The target is a BON domain-containing protein from Bdellovibrio, and the binder is a nanobody. Both chains are numbered sequentially from the first residue shown.

Target sequence: MIKRLIIIFSLTLSSVGFAKTAEDQGRNARDTELTRSIREQIVADQNLSMRAKNITIISKNGLVTLKGAVATNQEQSRVEEIAKKSSGTKSVVNQTEVSTNY

Starting nanobody: QVQLVESGGGLVQAGASLRLSCAASGSIRDPIEIILGWYRQAPGKQRELVAAIYVGIDKTNYADSVKGRFTISRDRAKNMVYLQMNSLKPEDTAVYYCNFRAFYYDSPEESWGQGTQVTVSS

Backbone model:
Amino acid sequence: MIKRLIIIFSLTLSSVGFAKTAEDQGRNARDTELTRSIREQIVADQNLSMRAKNITIISKNGLVTLKGAVATNQEQSRVEEIAKKSSGTKSVVNQTEVSTNY
Amino acid sequence: QVQLVESGGGLVQAGASLRLSCAASGSIRDPIEIILGWYRQAPGKQRELVAAIYVGIDKTNYADSVKGRFTISRDRAKNMVYLQMNSLKPEDTAVYYCNFRAFYYDSPEESWGQGTQVTVSS
Repeated sequence: MIKRLIIIFSLTLSSVGFAKTAEDQGRNARDTELTRSIREQIVADQNLSMRAKNITIISKNGLVTLKGAVATNQEQSRVEEIAKKSSGTKSVVNQTEVSTNY
Repeated sequence: QVQLVESGGGLVQAGASLRLSCAASGSIRDPIEIILGWYRQAPGKQRELVAAIYVGIDKTNYADSVKGRFTISRDRAKNMVYLQMNSLKPEDTAVYYCNFRAFYYDSPEESWGQGTQVTVSS
């Protein structure tokens, strides 16, 4: 008797509010992990400048957008390569700009 | 939205130490990534990144000109960001800005403080 009432109450709360939250958290969790993985690899790369290590990385359902300044064309290509090879990336939009300033 | 207020700037002599503080207030959604930063801008120069905390990976990074002398840190409980500046040089003279960036899967959010002046005399 008591166990069945608890189950009914829990299902009601889960199906209305938390089901949407769980789906959003699932997408946010995958996007969060993809951004984290890309950031970690960029920050760990000793050949990338601090500018490249501070670029914007936006992950949405496997679409990765890169924005900000990098020091060279080589850095621009390298951050794109890191993003493309990361697990969960479906496509990359590279909006970084090469700055000639040191 | 996040609001930032810097404090701790001033006039000091070369070789001195100074600690900048940044108080963060407001609210955020559930971001994918948060980057905390200190920037500086000297007269006639572009604003440059000095130090960053990459919160999601728990890493810090520094501009070459300050590496070994400056330390960025934070107090999560108090929503404070700090910049400890040791062995200050006249070329460190600038307005220092706290920066907050939050990335959501749909868009980024960025906030700047008003800045605090640091002047290092010889």

The structures are models, and every verdict on binding comes from a computed score of the modelled interface, not from a measurement.

## Trial 1: I35P and Y54R

Together, I35P in CDR1 and Y54R in CDR2 are predicted to destabilize the complex strongly, so the baseline stays. In the baseline, Tyr54 packs against the target's Arg39, Val43 and Lys53 and hydrogen-bonds to the backbone of Lys53, while Ile35 makes only marginal contact. The model finds no reliable placement for the variant. Arg54 would probably be repelled by the target's Arg39 and Lys53.

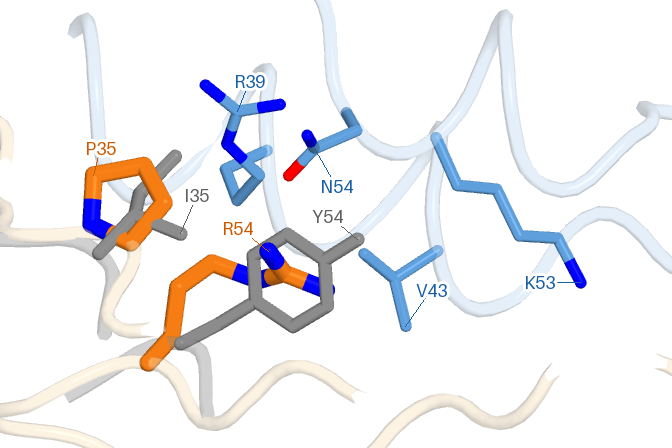
Y54R and I35P, with the old side chains gray, the new ones orange and the target's Arg39, Val43, Lys53 and Asn54 blue; the variant is laid onto the earlier design's pose. The close-ups each come from a single predicted structure, whose polar contacts are dashed; the text goes by what most predictions agree on, which may be fewer bonds.

## Trial 2: Y54F and F103Q

Y54F, with F103Q in CDR3, is predicted to be strongly deleterious; the baseline is unchanged. Phe54 touches the target's Glu40 and Val43 but no longer Arg39 or Lys53, and without a hydroxyl it cannot replace the lost hydrogen bond. Gln103 swaps packing on the target's Thr56 for contacts with Thr35 and Arg39. The whole binding pose changes, so the two effects can't be separated.

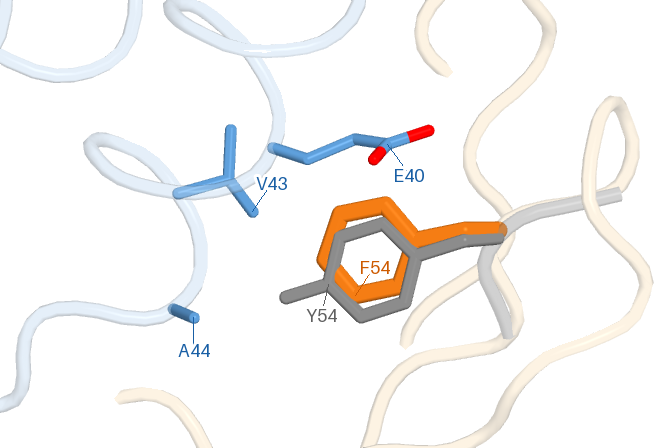
Y54F beside the target's Glu40, Val43 and Ala44, with the old binder laid onto the new pose.

## Trial 3: Y54S and G56R

This CDR2 pair is predicted to destabilize the complex strongly, and the baseline stands. Ser54 is probably too small to cover the target's Arg39, Val43 and Lys53 as Tyr54 does. Gly56 only grazes the target's Arg36, where an arginine would bring like charge. The variant has no trustworthy pose, so neither mutation can be blamed alone.

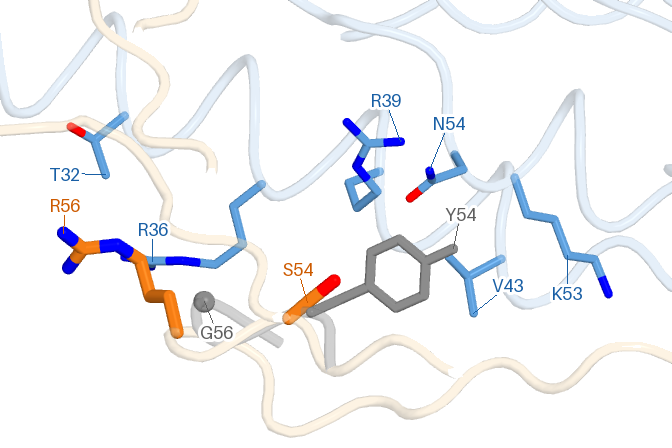
Y54S and G56R near the target's Thr32, Arg36, Arg39, Val43, Lys53 and Asn54, with the variant laid onto the earlier design's pose.

## Trial 4: Y54W and N61E

Y54W and N61E, both in CDR2, are predicted to be neutral together, so the baseline is kept. Trp54 keeps the packing on the target's Arg39, Val43 and Lys53, adds Met50, and retains the hydrogen bond to the Lys53 backbone. Glu61 gains a salt bridge with Lys53. Elsewhere, Gln46 loses its hydrogen bond to the target's Asn101 and Ile57 its packing on Arg36, which may offset the gains.

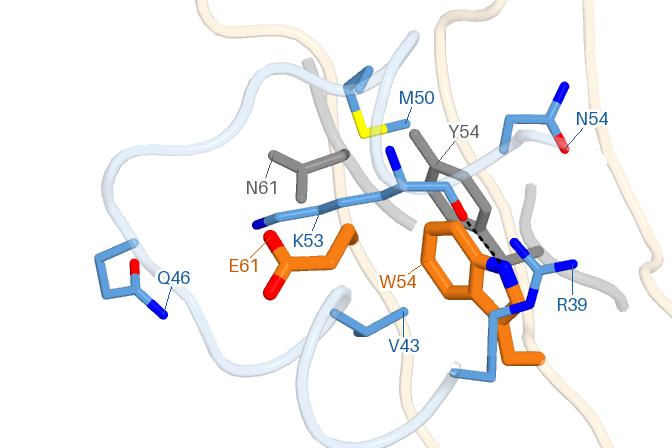
Y54W and N61E with the target's Arg39, Val43, Gln46, Met50, Lys53 and Asn54.

## Trial 5: I32N and I57E

With I32N in CDR1 and I57E in CDR2, the complex is predicted to be strongly destabilized, and the baseline remains. Ile57 packs on the target's Arg36, Arg39, Glu40 and Val43; Glu57 keeps only Arg36 and sits near Glu40, where like charges probably repel. Asn32 also loses Ile32's packing on the target's Thr32 and Thr35, so both mutations may contribute to the changed pose.

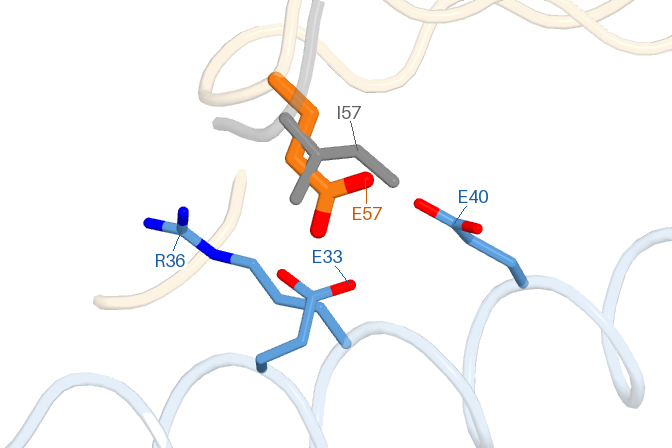
I57E near the target's Glu33, Arg36 and Glu40, with the old binder laid onto the new pose.

## Trial 6: I32T and R101L

I32T in CDR1 plus R101L in CDR3 is predicted to be neutral; the baseline does not move. That is surprising on contacts alone. Thr32 has no lasting contact with the target, and Leu101 gives up Arg101's hydrogen bonds to the side chain and backbone of the target's Asn54. The pose shifts, but the listed contacts don't show what compensates.

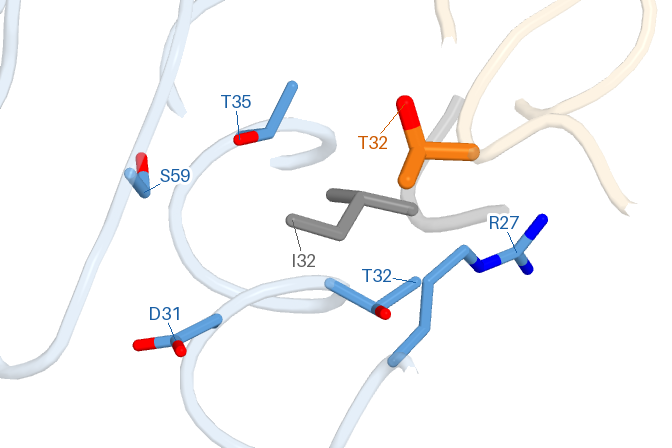
I32T with the target's Arg27, Asp31, Thr32, Thr35 and Ser59.

## Trial 7: E33L and G56Q

E33L in CDR1 and G56Q in CDR2 are predicted to be strongly deleterious in combination, so the baseline holds. Glu33 forms a salt bridge with the target's Arg39, which an uncharged leucine cannot. Gln56 touches the target's Arg36 as slightly as Gly56 did. The pose also shifts, and Tyr54 and Ile57 both lose their packing on Arg39.

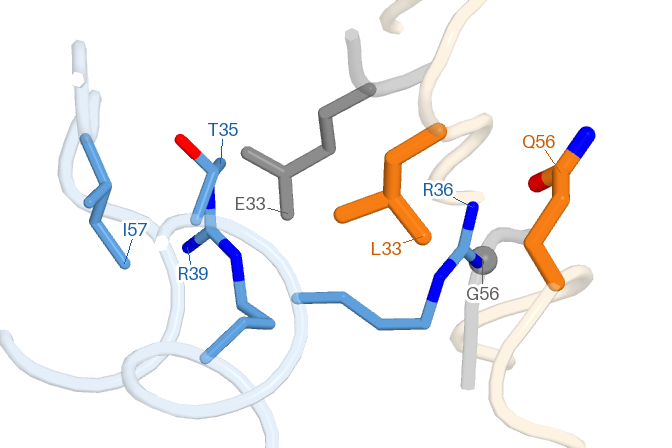
E33L and G56Q with the target's Thr35, Arg36, Arg39 and Ile57.

## Trial 8: I32Y and Y54K

The combination of I32Y in CDR1 and Y54K in CDR2 is predicted to destabilize the complex strongly; the baseline is retained. Lys54 would replace an aromatic ring with positive charge beside the target's Arg39 and Lys53, a likely source of repulsion. No dependable pose emerges, so the part played by Tyr32 is unclear.

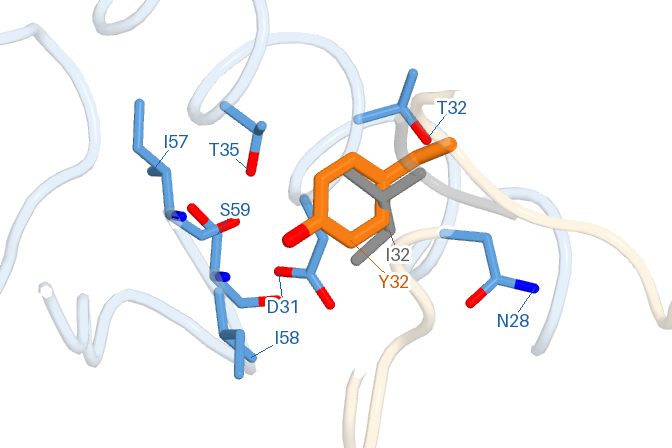
I32Y near the target's Asn28, Asp31, Thr32, Thr35, Ile57, Ile58 and Ser59, with the variant laid onto the earlier design's pose.

## Trial 9: I32P and F103L

I32P in CDR1 and F103L in CDR3 are predicted to stabilize the complex, a plain gain, and both carry forward into a new baseline. Pro32 still packs on the target's Thr32 but loses Thr35, while Leu103 keeps Phe103's packing on Thr56. Gln46 also drops its hydrogen bond to the target's Asn101. These contacts don't explain the gain, and the pair leaves the credit undivided.

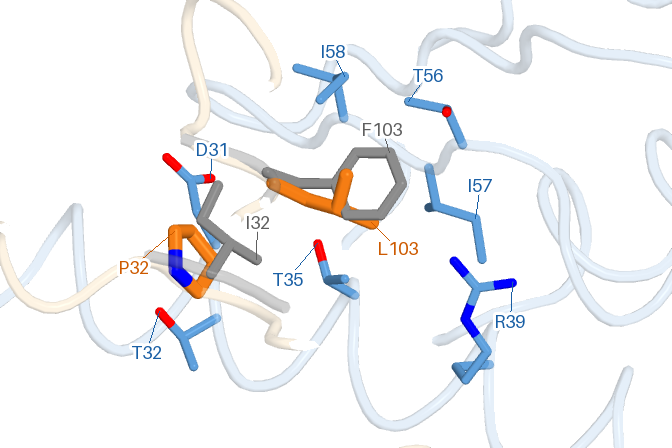
F103L and I32P with the target's Asp31, Thr32, Thr35, Arg39, Thr56, Ile57 and Ile58.

## Trial 10: I57K and N61V

In CDR2, I57K with N61V is predicted to be strongly deleterious, leaving the baseline as it was. Ile57 packs among the target's Arg36, Arg39, Glu40 and Val43, and Asn61 packs on Met50. Lys57 probably suffers from the nearby arginines. With no settled pose for the variant, the share due to Val61 is unknown.

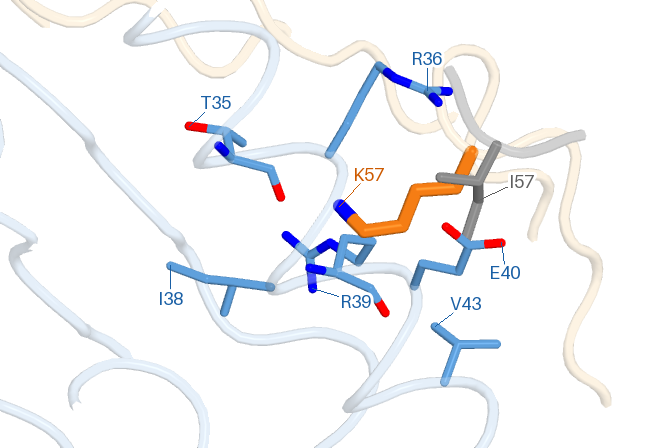
I57K near the target's Thr35, Arg36, Ile38, Arg39, Glu40 and Val43, with the variant laid onto the earlier design's pose.

## Trial 11: Y54F and R101M

Y54F returns, now with R101M in CDR3, and the complex is again predicted to be strongly destabilized; the baseline stays. Phe54 cannot make Tyr54's hydrogen bond to the target's Lys53 backbone. Met101 likewise cannot reproduce Arg101's hydrogen bonds to the target's Asn54 and Thr56. The model offers no firm pose, so the two losses remain entangled.

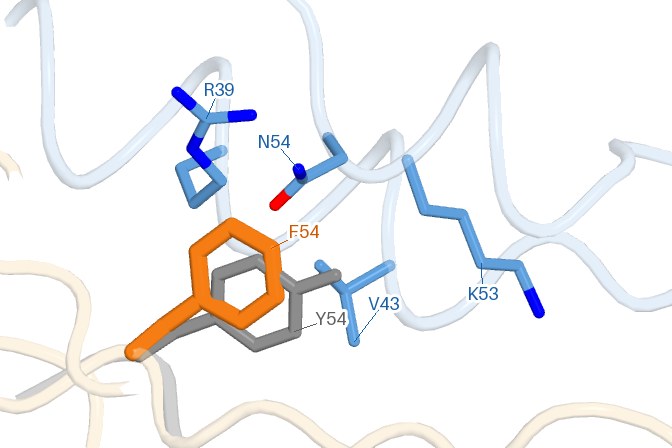
Y54F near the target's Arg39, Val43, Lys53 and Asn54, with the variant laid onto the earlier design's pose.

## Trial 12: Y54L and G56R

Y54L and G56R in CDR2 are predicted to be strongly deleterious as a pair, so nothing is carried forward. Leu54 is greasy but has neither Tyr54's ring nor its hydroxyl, and so cannot hydrogen-bond to the target's Lys53 backbone. Arg56 again puts positive charge near the target's Arg36. The variant's pose is too uncertain to divide the blame.

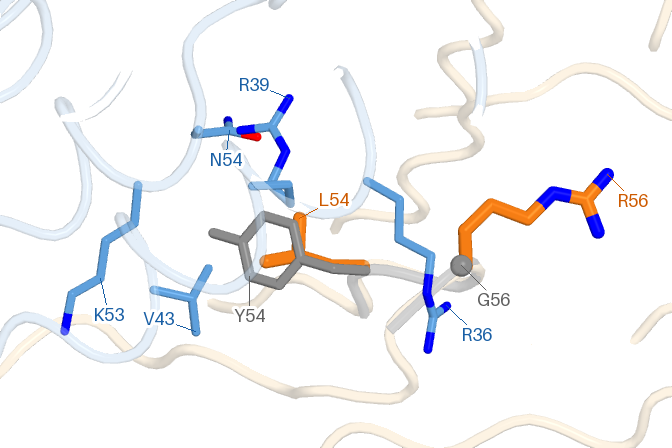
Y54L and G56R with the target's Arg36, Arg39, Val43, Lys53 and Asn54.

## Trial 13: I57Y and Y105K

I57Y in CDR2 and Y105K in CDR3 are predicted to destabilize the complex strongly, and the baseline persists. Lys105 looks good locally, with a salt bridge to the target's Asp31 and a hydrogen bond to Asn28. Tyr57, however, loses Ile57's packing on the target's Val43, perhaps because it is bulkier. Whatever the cause, the new polar contacts do not rescue the pair.

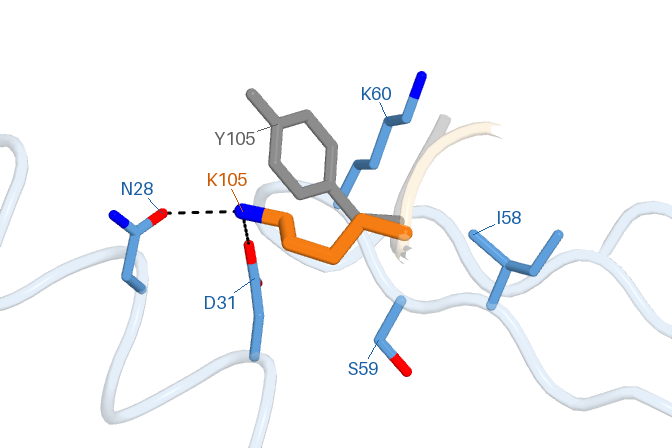
Y105K with the target's Asn28, Asp31, Ile58, Ser59 and Lys60.

## Trial 14: Y105S and D106Y

The CDR3 mutations Y105S and D106Y are predicted to be neutral together; the baseline is kept. Ser105, much smaller than Tyr105, only brushes the target's Ile58 and Ser59, where the tyrosine packed on Ser59. Position 106 has no steady target contact before or after. This edge of the interface probably contributes little in the modelled pose.

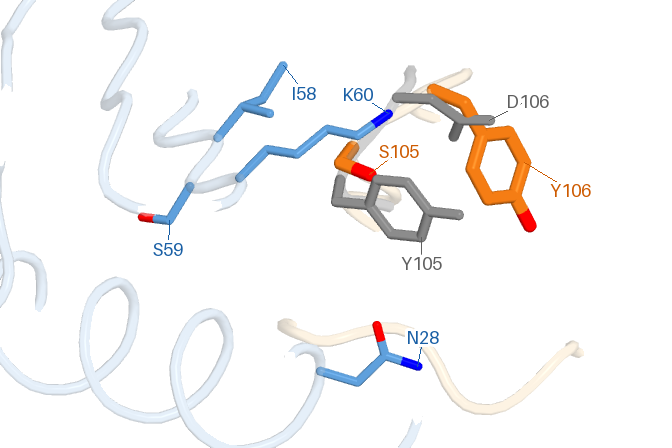
Y105S and D106Y with the target's Asn28, Ile58, Ser59 and Lys60.

## Trial 15: R29W and G56L

R29W in CDR1 and G56L in CDR2 are predicted to be beneficial, a plain improvement, and both join the baseline. Leu56 packs on the target's Thr32, Thr35 and Arg36, and its backbone hydrogen-bonds to Arg36. Glycine has no side chain to offer such packing, which likely helps explain the gain. Trp29 makes no steady target contact, though its effect is not isolated. Glu33 loses its packing on Arg39.

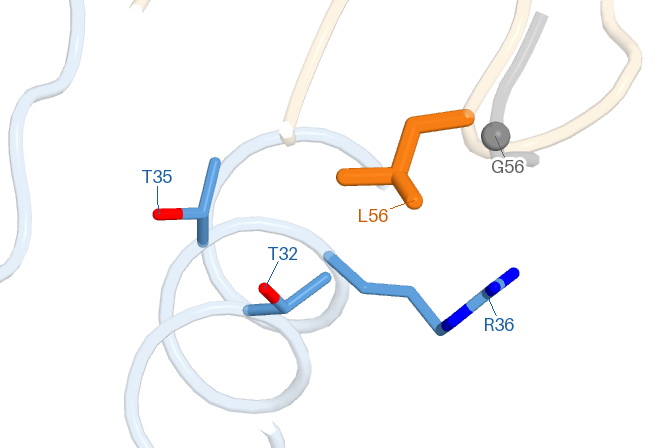
G56L with the target's Thr32, Thr35 and Arg36.

## Trial 16: I57L and P108I

I57L in CDR2 with P108I in CDR3 is predicted to be plainly deleterious, so the baseline stays. Leu57 keeps the target's Arg39, Glu40 and Val43 but loses Arg36. Ile108 packs on the target's Thr56 and Ile58, which Pro108 merely grazes. The added contact does not pay off; leucine's different shape at 57 may be part of the reason.

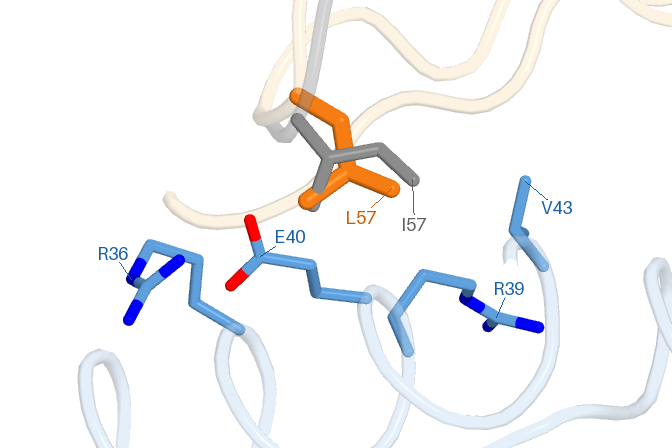
I57L with the target's Arg36, Arg39, Glu40 and Val43, with the old binder laid onto the new pose.

## Trial 17: K59I and S107G

K59I in CDR2 and S107G in CDR3 are predicted to destabilize the complex, a plain loss, and the baseline remains. Neither original residue holds the target steadily. Ile59 and Gly107 gain only fleeting contacts, with the target's Val43 and Ile58 respectively. Meanwhile Arg101 loses its hydrogen bond to the target's Thr56, which may account for some of the decline.

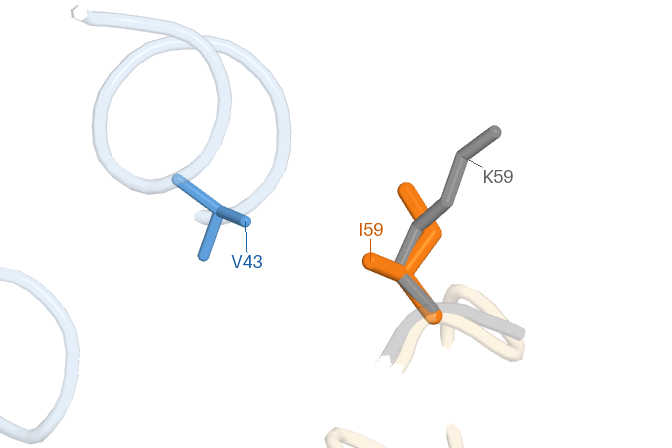
K59I with the target's Val43.

## Trial 18: W29R and L103A

W29R in CDR1 and L103A in CDR3 are predicted to stabilize the complex, again a plain gain, and both are carried forward. Arg29, like Trp29, has no steady target contact, and Ala103 touches the target's Thr56 and Ile57 as lightly as Leu103 did. The pose shifts: Glu33 packs on Arg39 and Tyr54 hydrogen-bonds to the Lys53 backbone. Those contacts probably matter more than the trimmed side chain's own.

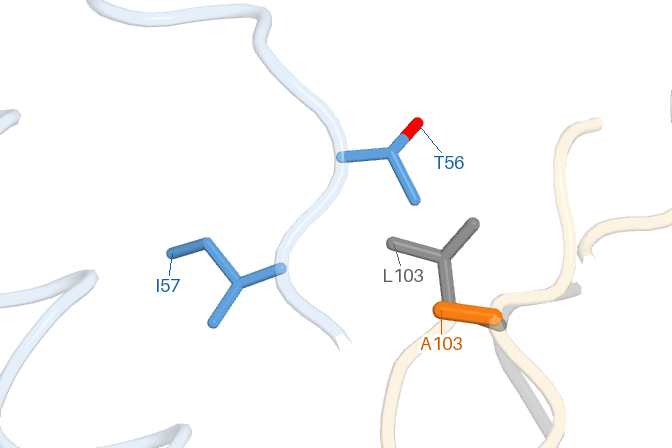
L103A with the target's Thr56 and Ile57, with the old binder laid onto the new pose.

## The final design

The design from trial 18 is the overall best, predicted to bind far better than the start. It differs from the start by I32P, G56L and F103A; position 29 is arginine again.

Final nanobody: QVQLVESGGGLVQAGASLRLSCAASGSIRDPPEIILGWYRQAPGKQRELVAAIYVLIDKTNYADSVKGRFTISRDRAKNMVYLQMNSLKPEDTAVYYCNFRAAYYDSPEESWGQGTQVTVSS

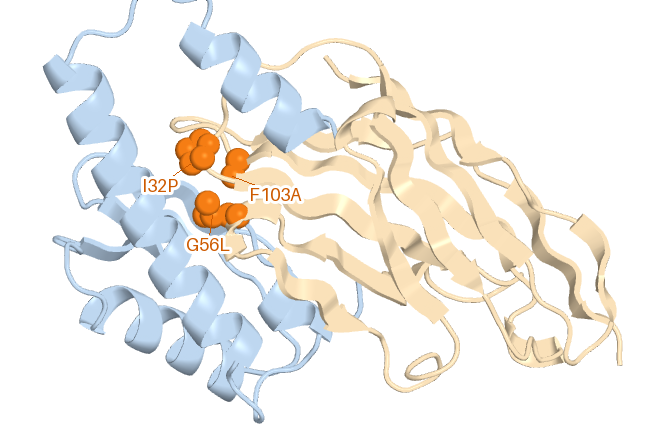
The whole final complex, with the target pale blue, the binder pale orange and the side chains that differ from the start as orange spheres.

## What this target wants from a binder

The predictions favor a CDR2 that grips the helical surface around the target's Arg36, Arg39, Val43 and Lys53. Position 54 wants a large aromatic side chain that can also hydrogen-bond: tyrosine serves, tryptophan is tolerated, and every variant with phenylalanine, leucine, serine, lysine or arginine fares much worse, though always alongside a second mutation. Position 57 favors isoleucine; glutamate, lysine, tyrosine and leucine all appear in losing pairs. Position 56 seems to suit leucine, while arginine near the target's Arg36 is best avoided.

In CDR1, Glu33 is worth keeping for its salt bridge with the target's Arg39. Proline at 32 belongs to an improved pair, but its own effect is unproven.

CDR3 is more permissive. A small alanine at 103 is compatible with the best design, and position 105 tolerates serine in a neutral pair. Arg101 hydrogen-bonds to the target's Asn54 and Thr56, yet its importance is unsettled: losing it is neutral in one pair and strongly deleterious in another.

Framework residues Tyr39, Gln46 and Leu49 complete the final interface against the target's Met50, Asn54 and C-terminal Thr100, Asn101 and Tyr102; they were never mutated. Arg74 and Arg76 lie near the target's Arg4, an untested like-charge clash. Above all, the predictions advise against placing positive charge beside the target's arginines and Lys53, and against trusting a new local contact that disturbs the pose as a whole.